# Design review: an antibody Fv against a Thioalkalivibrio DUF3006 protein

Target, a DUF3006 domain-containing protein from an unclassified Thioalkalivibrio, or possibly one domain of it: MSIDKPERGMVDAFEGEWARVIMGEPGYESAQIVPRARLPEDTRVGDVMRVWCPKDVPLEQAAFQFDEQETAEARRRIRSKLDRLRQRQT

Starting Fv, heavy and light variable domains: VH: QVQLQQSGAELSKPGASVKMSCKASGYTFTSFSMHWIKQRPGQGLEWIGYINPKDGTTEYNQNFKDKATLTADKSSSTAYMELSSLTSEDSAVYYCARNNHALDYWGQGTTLTVSS VL: DIQLTQSPSSLAVSAGDNVTMSCKSSQSLLLSTFNKNALAWYQQKPGQSPKLLIYWASTRESGVPDRFTGSGSGTDFTLTISRVQVEDLAIYYCHQLAKGSTFGGGTKLEIK

Backbone model:
């Protein structure tokens, strides 16, 4: 695996000094708990990160970069799903 | 490798202030919060507070809000704690420790002696 | 504020014994969002800084011998040391990071 290829990480939750980040592509996801300080300032639930985790480097030392495009796409998917659920209940 | 190097022993008088340091190396300083812990001779560990060095936010044990001030200097990768209005009760060893999943790396401690 | 009560406050055992020590919290330490208990155990040998043994209640820190076992959830937690060795002479502290931070009073382990 190339050290130059970032992984996708979606910020799913915060609690205490930690965040849960869902690593990987849909269908092959894994959850990781990392210190909040690892994430860029003003990170919110739903934000998607490019995660630069070179081989043999623990996730706690990986770089996190906000991915504006993937964040917007992820939010559109969630909104579309919620709109469908609301319509079924009416 | 991760190291937290604390400043040397301090001898102070009652009523004075002291500022001690914790220099981090071997990791990205701004990516982990730094905690401070007090241990008086022959006694247990007492949490003082922490600082997030990325944005300077802090949280304190209520017992230390008027006693301790935590700061961080990103450019030197150094965390600081200042203790004010010193009394003999402040004589202790003070540790800094990095929080990951828990306090995984600790400094060697700074001994403060407050003598009358 | 969360209080941690450790018991016993001290004990003395022979090398080779198994020991169990308790940490009880006044409130649940479960981070419900993560389904993880924010409880850690530290060892402090005489004249040394504390050393992390266990985090998330039962996960051993890298390099910690497997004879150290953490267990428990919610409010009741246990550190077990199997086949205690002379170098295990220390004070053991539990520590919570679920709400603020609190240390227990410690359990002093002596070997004899």
């Amino acid at each position: 695996m190339s050290i130059d290829k970032p992984e996708r990480g979606m910020v799913d939750a915060f609690e205490g000094e930690w965040a849960r980040v869902i690593m990987g592509e849909p269908g092959y996801e894994s959850a990781q708990i990392v210190p909040r300080a690892r994430l860029p300032e003003d990170t919110r639930v739903g934000d998607v990160m490019r995660v630069w985790c070179p081989k043999d480097v623990p996730l706690e030392q990986a770089a996190f970069q906000f991915d504006e495009q993937e964040t917007a796409e992820a939010r559109r998917r969630i909104r579309s799903k919620l709109d469908r659920l609301r319509q079924r209940q009416t | 490798q991760v190291q937290l190097q604390q400043s040397g022993a301090e001898l102070s008088k009652p009523g004075a202030s002291v500022k001690m340091s914790c220099k981090a190396s071997g990791y990205t300083f701004t990516s982990f919060s730094m905690h401070w812990i007090k241990q008086r001779p022959g006694q247990g560990l007492e949490w003082i507070g922490y600082i997030n060095p990325k944005d300077g936010t802090t949280e304190y044990n209520q017992n230390f809000k008027d006693k301790a001030t935590l700061t961080a200097d990103k450019s030197s990768s150094t965390a600081y704690m200042e203790l004010s209005s010193l009394t003999s009760e402040d004589s202790a060893v003070y540790y800094c420790a990095r929080n990951n999943h828990a306090l995984d790396y600790w400094g060697q401690g700074t001994t403060l002696t407050v003598s009358s | 504020d969360i209080q941690l009560t450790q018991s016993p406050s001290s004990l003395a055992v022979s090398a080779g014994d198994n020991v169990t020590m308790s940490c009880k919290s006044s409130q649940s330490l479960l981070l419900s969002t993560f389904n993880k208990n924010a409880l850690a155990w530290y060892q402090q040998k005489p004249g040394q800084s504390p050393k992390l043994l266990i985090y998330w209640a039962s996960t051993r820190e890298s390099g910690v011998p497997d004879r150290f076992t953490g267990s428990g959830s919610g409010t009741d937690f246990t550190l077990t040391i199997s086949r205690v060795q002379v170098e295990d002479l220390a004070i053991y502290y539990c520590h919570q990071l679920a709400k603020g931070s609190t240390f227990g009073g410690g359990t002093k382990l002596e070997i004899k």

The site spans strands (A13, E15, W18 to R20, I33 to P35), loops (E17, L39 to E41) and helices (A37, R38, E60, Q61). At the start, the light chain gathers around target E15, W18 and I33. The heavy chain hydrogen-bonds to target E17 and reaches across to A37 and R38.

Every structure and binding effect described here is a computed prediction, not a measurement. Numbering is sequential along each chain. Binder residues are marked heavy or light, and unmarked residues are the target's. The parent is the best design at the time of each trial.

## Trial 1

Heavy F32W and H101Y with light L31K and L97Q are predicted to bind more tightly than the starting design. In CDR-H3, heavy Y101 keeps the histidine's hydrogen bond to the I33 backbone and lays its larger ring against W18, I33 and P35. In CDR-L1, light K31 gives up the leucine's W18 contact but forms a salt bridge with E15.

Light Q97 still meets W18. Heavy W32 keeps R38 while losing P35 and E60. The added ring contact and charge pair are plausible sources of the gain, though neither is isolated. All four mutations carry forward.

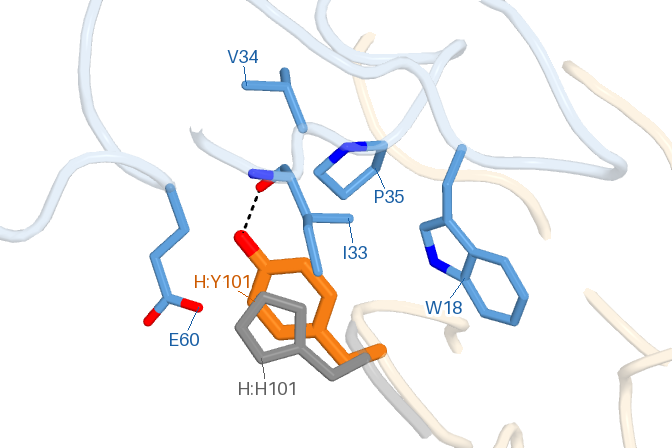
Heavy H101Y near target W18, I33 and P35, with the old side chain gray, the new one orange and target residues blue. Only one of the repeated predictions is pictured each time, with dashes for its possible hydrogen bonds; only those that persist from model to model count as bonds in the text.

## Trial 2

For heavy Y101F with light K36L, the prediction is a large loss of affinity. Heavy F101 keeps the ring contacts and adds V34 and E60, but has no hydroxyl to bond with the I33 backbone. Light L36 touches I33 as the lysine did, while light W56 loses it. Both mutations strip a polar group from beside I33, and either could be responsible.

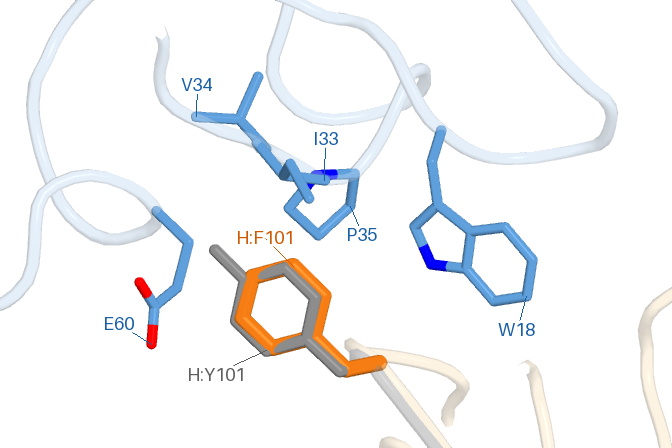
Heavy Y101F among target W18, I33, V34, P35 and E60.

## Trial 3

Versus the parent, the variant with heavy T30Q, S33E and Y101D and light A38I is predicted to be a much weaker binder. It has no reliable modelled pose, so only the old contacts offer clues. Heavy Y101D replaces a ring on a hydrophobic patch with a small acid, and heavy S33E lengthens a side chain that bonded to E17. Heavy T30 and light A38 only grazed A37 and W18, respectively.

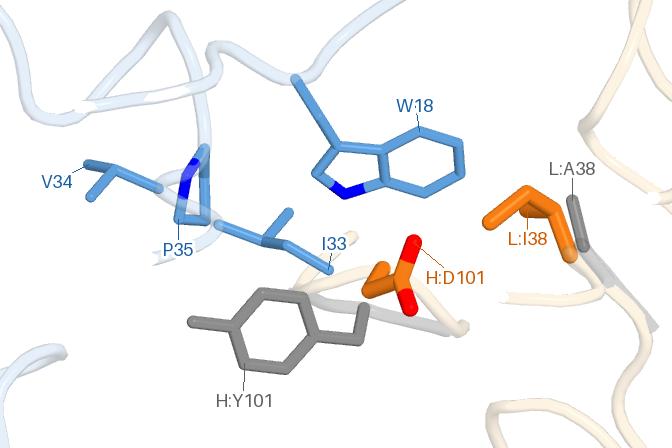
Heavy Y101D and light A38I overlaid on the parent's pose, near target W18, I33 and P35.

## Trial 4

With heavy H35R, Y50F and D55Y and light F34I, predicted binding drops sharply, and the Fv cannot be placed with confidence. In the parent, heavy H35 bonds to E17, heavy Y50 lies against it, and heavy D55 touches E41. Light F34 nestles among E15, W18, A19, R20 and I33, where a branched isoleucine may fit poorly. With so much disturbed, the cause is unclear.

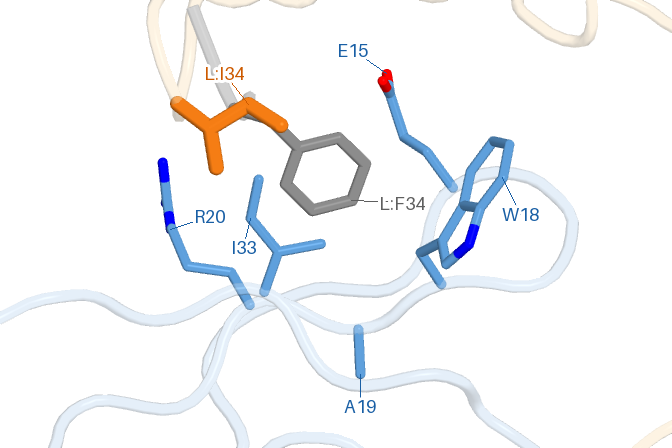
Light F34I overlaid on the parent's pose, among target E15, W18, R20 and I33.

## Trial 5

Light F34Q alone gives a far weaker predicted binder than the parent, with no dependable pose. Glutamine has similar reach but is flexible and polar. The likely loss is the phenyl ring's flat, nonpolar face against W18, A19 and I33.

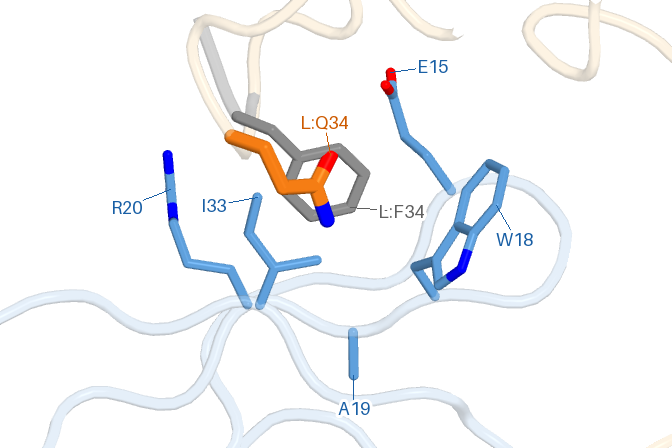
Light F34Q overlaid on the parent's pose, beside target W18, A19 and I33.

## Trial 6

Light F34Y is predicted to bind far more loosely than the parent, again without a trustworthy pose. The ring survives and only a hydroxyl is added, so aromatic character is not enough. The space among E15, W18, A19, R20 and I33 may lack room for that hydroxyl, or a partner for it.

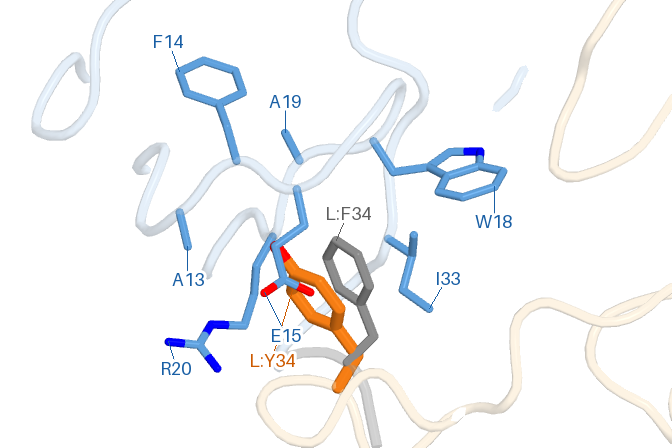
Light F34Y overlaid on the parent's pose, near target A13, F14, W18 and R20.

## Trial 7

Heavy N100D and Y101H with light K31S and Q97L leave predicted affinity about unchanged. Heavy D100 keeps its backbone bond to W18 but brings a negative charge close to E60. Heavy H101 touches only I33, light S31 trades the E15 salt bridge for a hydrogen bond, and light L97 still meets W18. Heavy S33 loses its bond to E17.

Meanwhile, heavy S31, W32 and K54 regain contacts with R38, P35 and A37, which may compensate. Tyrosine at heavy 101 and lysine at light 31 thus appear replaceable in this combination. The parent stays.

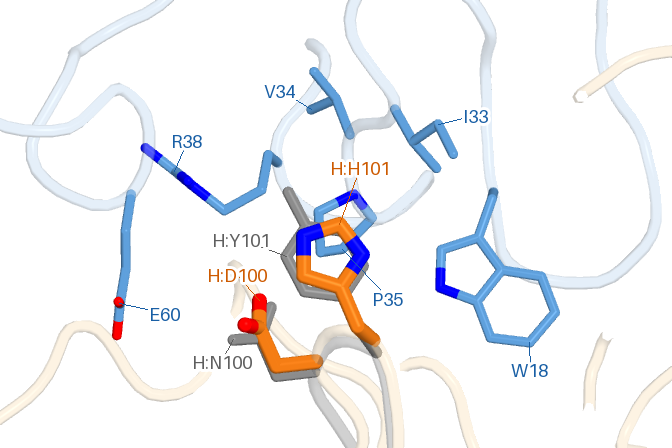
Heavy Y101H and N100D near target W18, I33, P35 and E60.

## Trial 8

Versus the parent, heavy S33V is predicted to be the weaker binder. The CDR-H1 serine bonded to E17, whereas valine only brushes E17 and A37. Heavy D55 also loses E41, and new backbone bonds at L39 and E15 do not rescue the variant. A nonpolar side chain probably makes a poor neighbor for the E17 carboxylate.

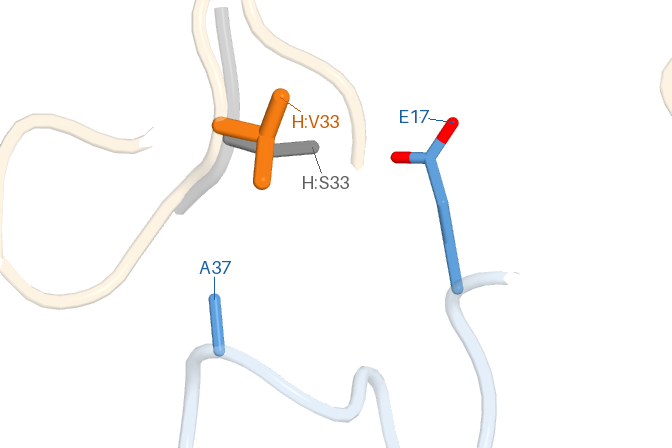
Heavy S33V beside target E17 and A37.

## Trial 9

With heavy Y50K and light F34G, computed binding falls steeply and no convincing pose emerges. Lysine could in principle pair with E17, but it replaces a ring that rested there. Glycine leaves nothing to fill the space beside W18 and I33. Given the single mutations at light 34, that could suffice, so heavy Y50K cannot be judged.

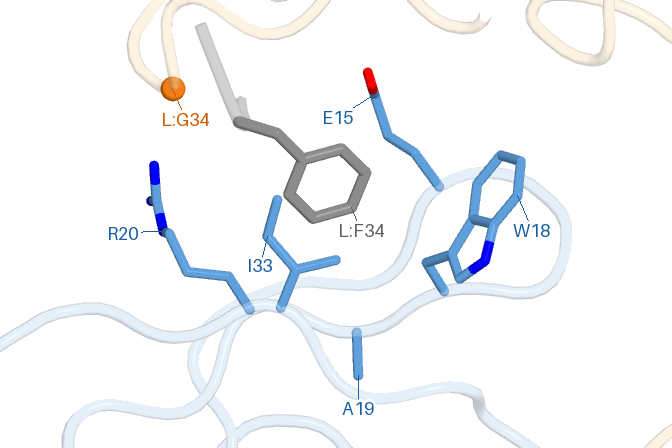
Light F34G overlaid on the parent's pose, beside target W18, A19 and I33.

## Trial 10

Heavy S31G gives a stronger predicted binder than the parent. The serine leaned against R38 and made a backbone hydrogen bond to it, while glycine bonds backbone to backbone. Heavy W32 gains P35, heavy K54 gains A37 and heavy Y101 gains V34. Removing the side chain plausibly lets CDR-H1 and its neighbors settle closer. The mutation carries forward.

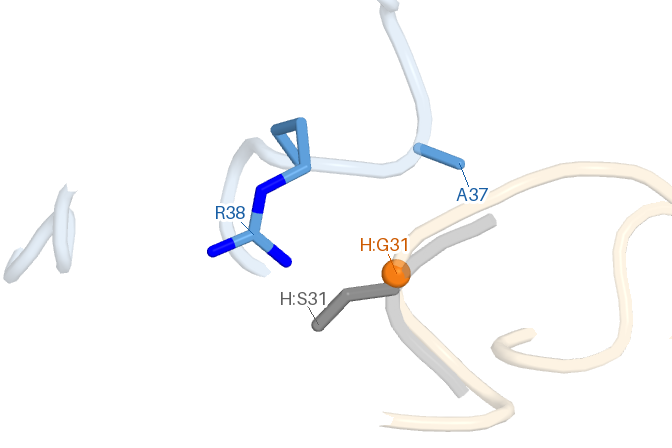
Heavy S31G beside target A37 and R38.

## Trial 11

Heavy D55Y with Y101W is predicted to be far looser than the parent, and its pose is uncertain. In this parent, heavy Y101 covers W18 and I33 to P35, bonding to both the I33 backbone and E60. A bulkier tryptophan is unlikely to reproduce that geometry. Heavy D55Y also adds bulk beside E41, so the blame cannot be assigned.

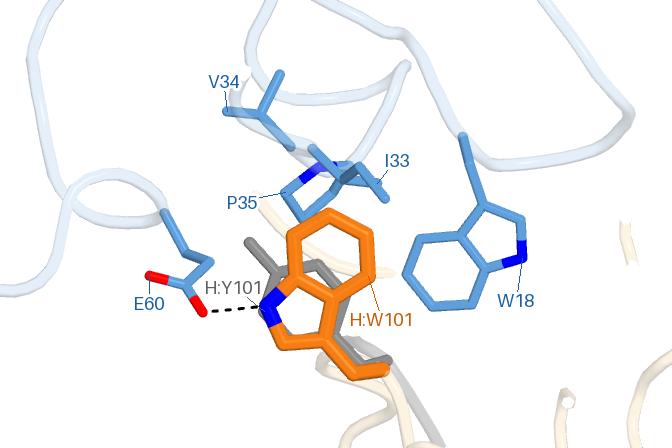
Heavy Y101W near target W18, I33, P35 and E60.

## Trial 12

For heavy G31D, D55R and N100W with light K36Y, the prediction is a large affinity loss, with no credible pose. Heavy D31 and R55 would complement the charges of R38 and E41, but every mutation enlarges a contact residue. Heavy N100W also removes the amide that bonded to E60, and light K36Y puts a ring beside I33. Crowding is a possible cause.

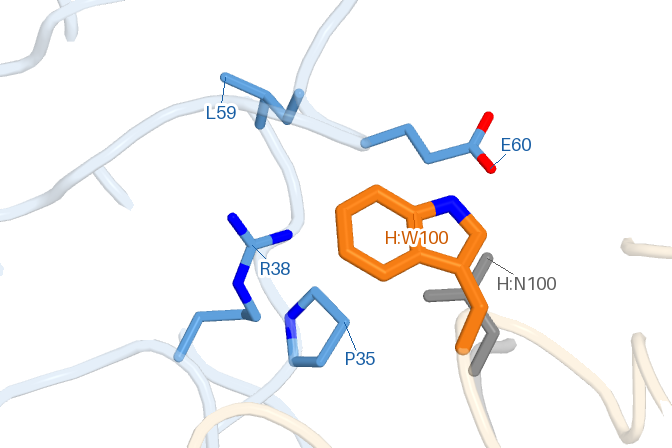
Heavy N100W near target P35, R38, L59 and E60.

## Trial 13

Versus the parent, heavy G31E is predicted to bind more weakly. Glutamate does form a salt bridge with R38, in place of the backbone bond. However, heavy W32 loses P35, heavy K54 loses its close contact with A37, and heavy N100 loses its bond to E60. As with serine, a side chain here seems to hold the loop off the target, and the charge pair does not repay that.

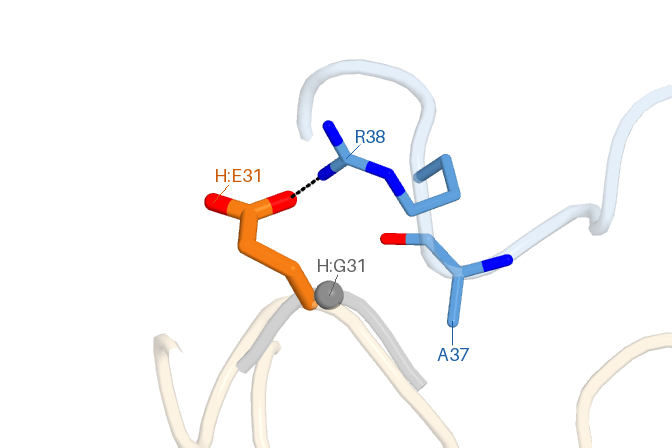
Heavy G31E beside target A37 and R38.

## Trial 14

With heavy K54R and Y101E, predicted binding decreases greatly. In CDR-H2, heavy R54 keeps the A37 backbone bond and adds one to L39, but loses the lysine's snug contact with A37 and E41. Heavy E101 merely skims W18 and I33, forfeiting the tyrosine's ring contacts and hydrogen bonds. An acid on this hydrophobic patch near E60 is the likelier culprit, though it is not tested alone.

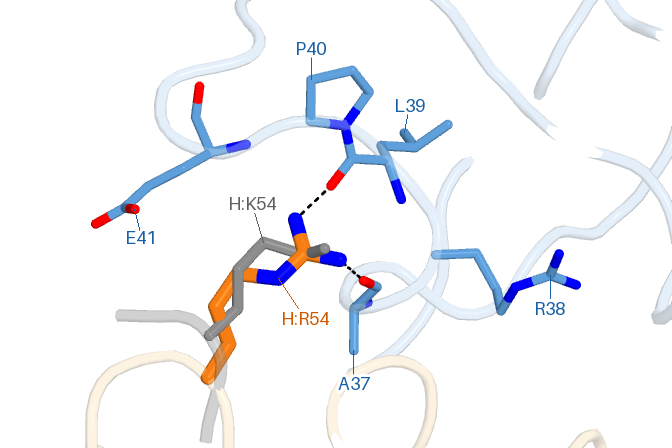
Heavy K54R along target A37 to E41.

## Trial 15

Heavy W32I gives a weaker predicted binder than the parent. Tryptophan spanned P35, R38 and Q61, whereas isoleucine only grazes A37. Heavy S33 also loses its E17 bond. Hydrophobicity alone seems insufficient here, and a broad ring is probably needed to reach the proline and arginine.

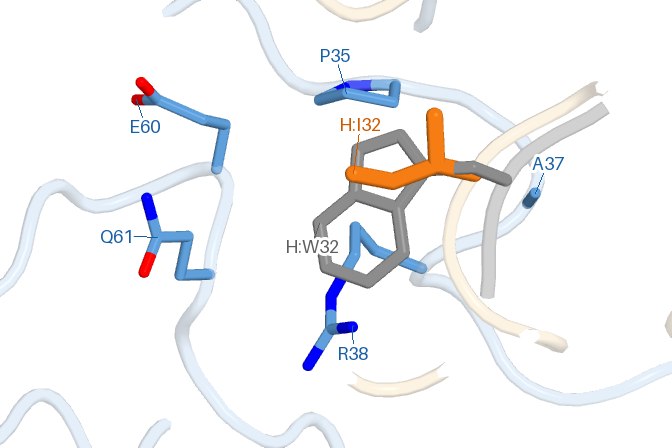
Heavy W32I near target P35, A37, R38 and Q61.

## Trial 16

Heavy G31V and Y50E with light K31H and T33I are predicted to bind far more loosely, without a reliable pose. Both light mutations remove partners of E15: the lysine's salt bridge and the threonine's hydroxyl. Heavy V31 adds bulk beside R38, and heavy E50 replaces a ring with an acid beside E17. Any of these could contribute.

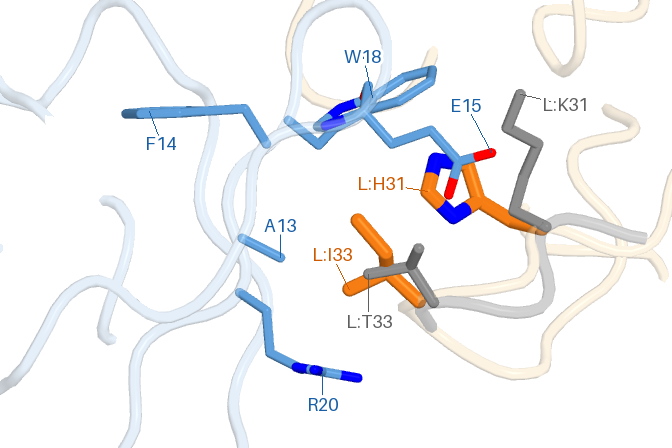
Light T33I and K31H overlaid on the parent's pose, near target E15, W18 and R20.

## Trial 17

For heavy N100H with light W56Y, the predicted outcome is a large loss of affinity. Heavy H100 keeps the bonds to W18 and E60 and gains contact with P35. Its neighbor heavy Y101, however, loses V34, P35 and its E60 bond, suggesting that the histidine displaces it. In CDR-L2, light Y56 keeps I33 but loses W18. Either change could explain the decline.

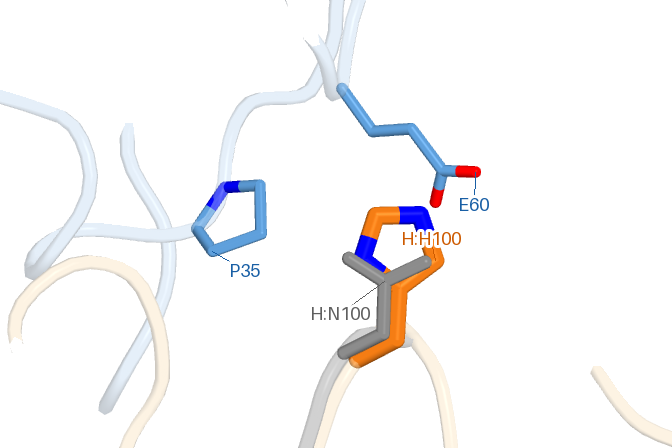
Heavy N100H beside target P35 and E60.

## Trial 18

Versus the parent, the variant with heavy S33D and N52S is predicted to be the stronger binder. The contacts do not explain this. Heavy D33 trades a hydrogen bond for close, like-charge contact with E17, and heavy S52 skims A37 as the asparagine did. Heavy G31 loses its R38 bond, and heavy D55 loses E41. Both mutations carry forward, and neither can be credited alone.

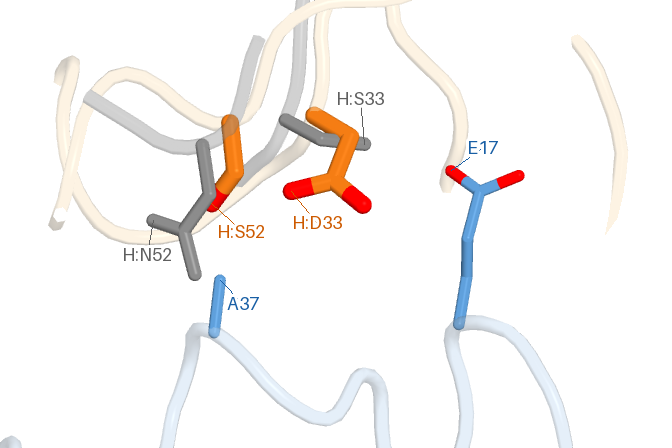
Heavy S33D and N52S near target E17 and A37.

## The final design

The best design overall is that of trial 18: VH: QVQLQQSGAELSKPGASVKMSCKASGYTFTGWDMHWIKQRPGQGLEWIGYISPKDGTTEYNQNFKDKATLTADKSSSTAYMELSSLTSEDSAVYYCARNNYALDYWGQGTTLTVSS VL: DIQLTQSPSSLAVSAGDNVTMSCKSSQSLLKSTFNKNALAWYQQKPGQSPKLLIYWASTRESGVPDRFTGSGSGTDFTLTISRVQVEDLAIYYCHQQAKGSTFGGGTKLEIK

It carries heavy S31G, F32W, S33D, N52S and H101Y, plus light L31K and L97Q. It is predicted to bind far better than the starting Fv, with a confidently modelled interface.

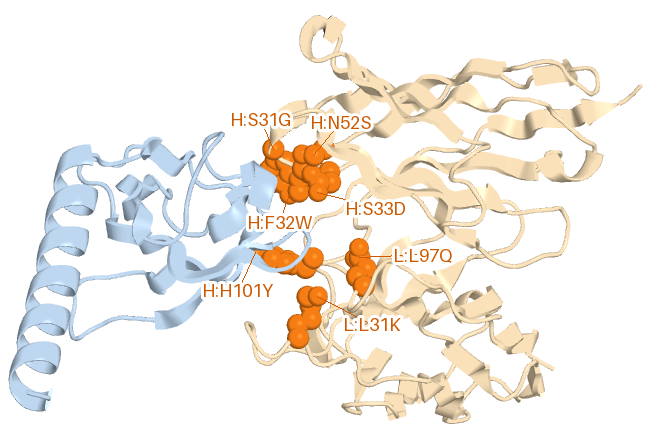
The whole final complex, target pale blue and binder pale orange, with side chains that differ from the start as orange spheres.

## What this target wants

The predictions favor aromatic cover over W18 and I33 to P35. The clearest requirement is phenylalanine at light 34, where even tyrosine is heavily penalized. Tyrosine at heavy 101 combines ring contact with hydrogen bonds, although histidine is tolerated in one combination. Light W56 completes this cover, on less direct evidence.

Around R38, the predictions favor glycine at heavy 31 and a broad ring at heavy 32, with heavy K54 bonding to the nearby target backbone. The acidic residues have polar partners: light K31 and T33 for E15, heavy H35 and N99 for E17, and heavy N100 and Y101 for E60. None of these partners is tested alone. Heavy 33 appears to suit a short polar side chain, with aspartate supported only alongside heavy S52.

The predictions argue against replacing light F34, and against glutamate at heavy 31, isoleucine at heavy 32 and valine at heavy 33. Acids, phenylalanine and tryptophan at heavy 101 are suspect, though seen only in combinations. Charge matching alone is a poor guide here, since a new salt bridge to R38 lowers predicted affinity while the best design places an acid beside E17.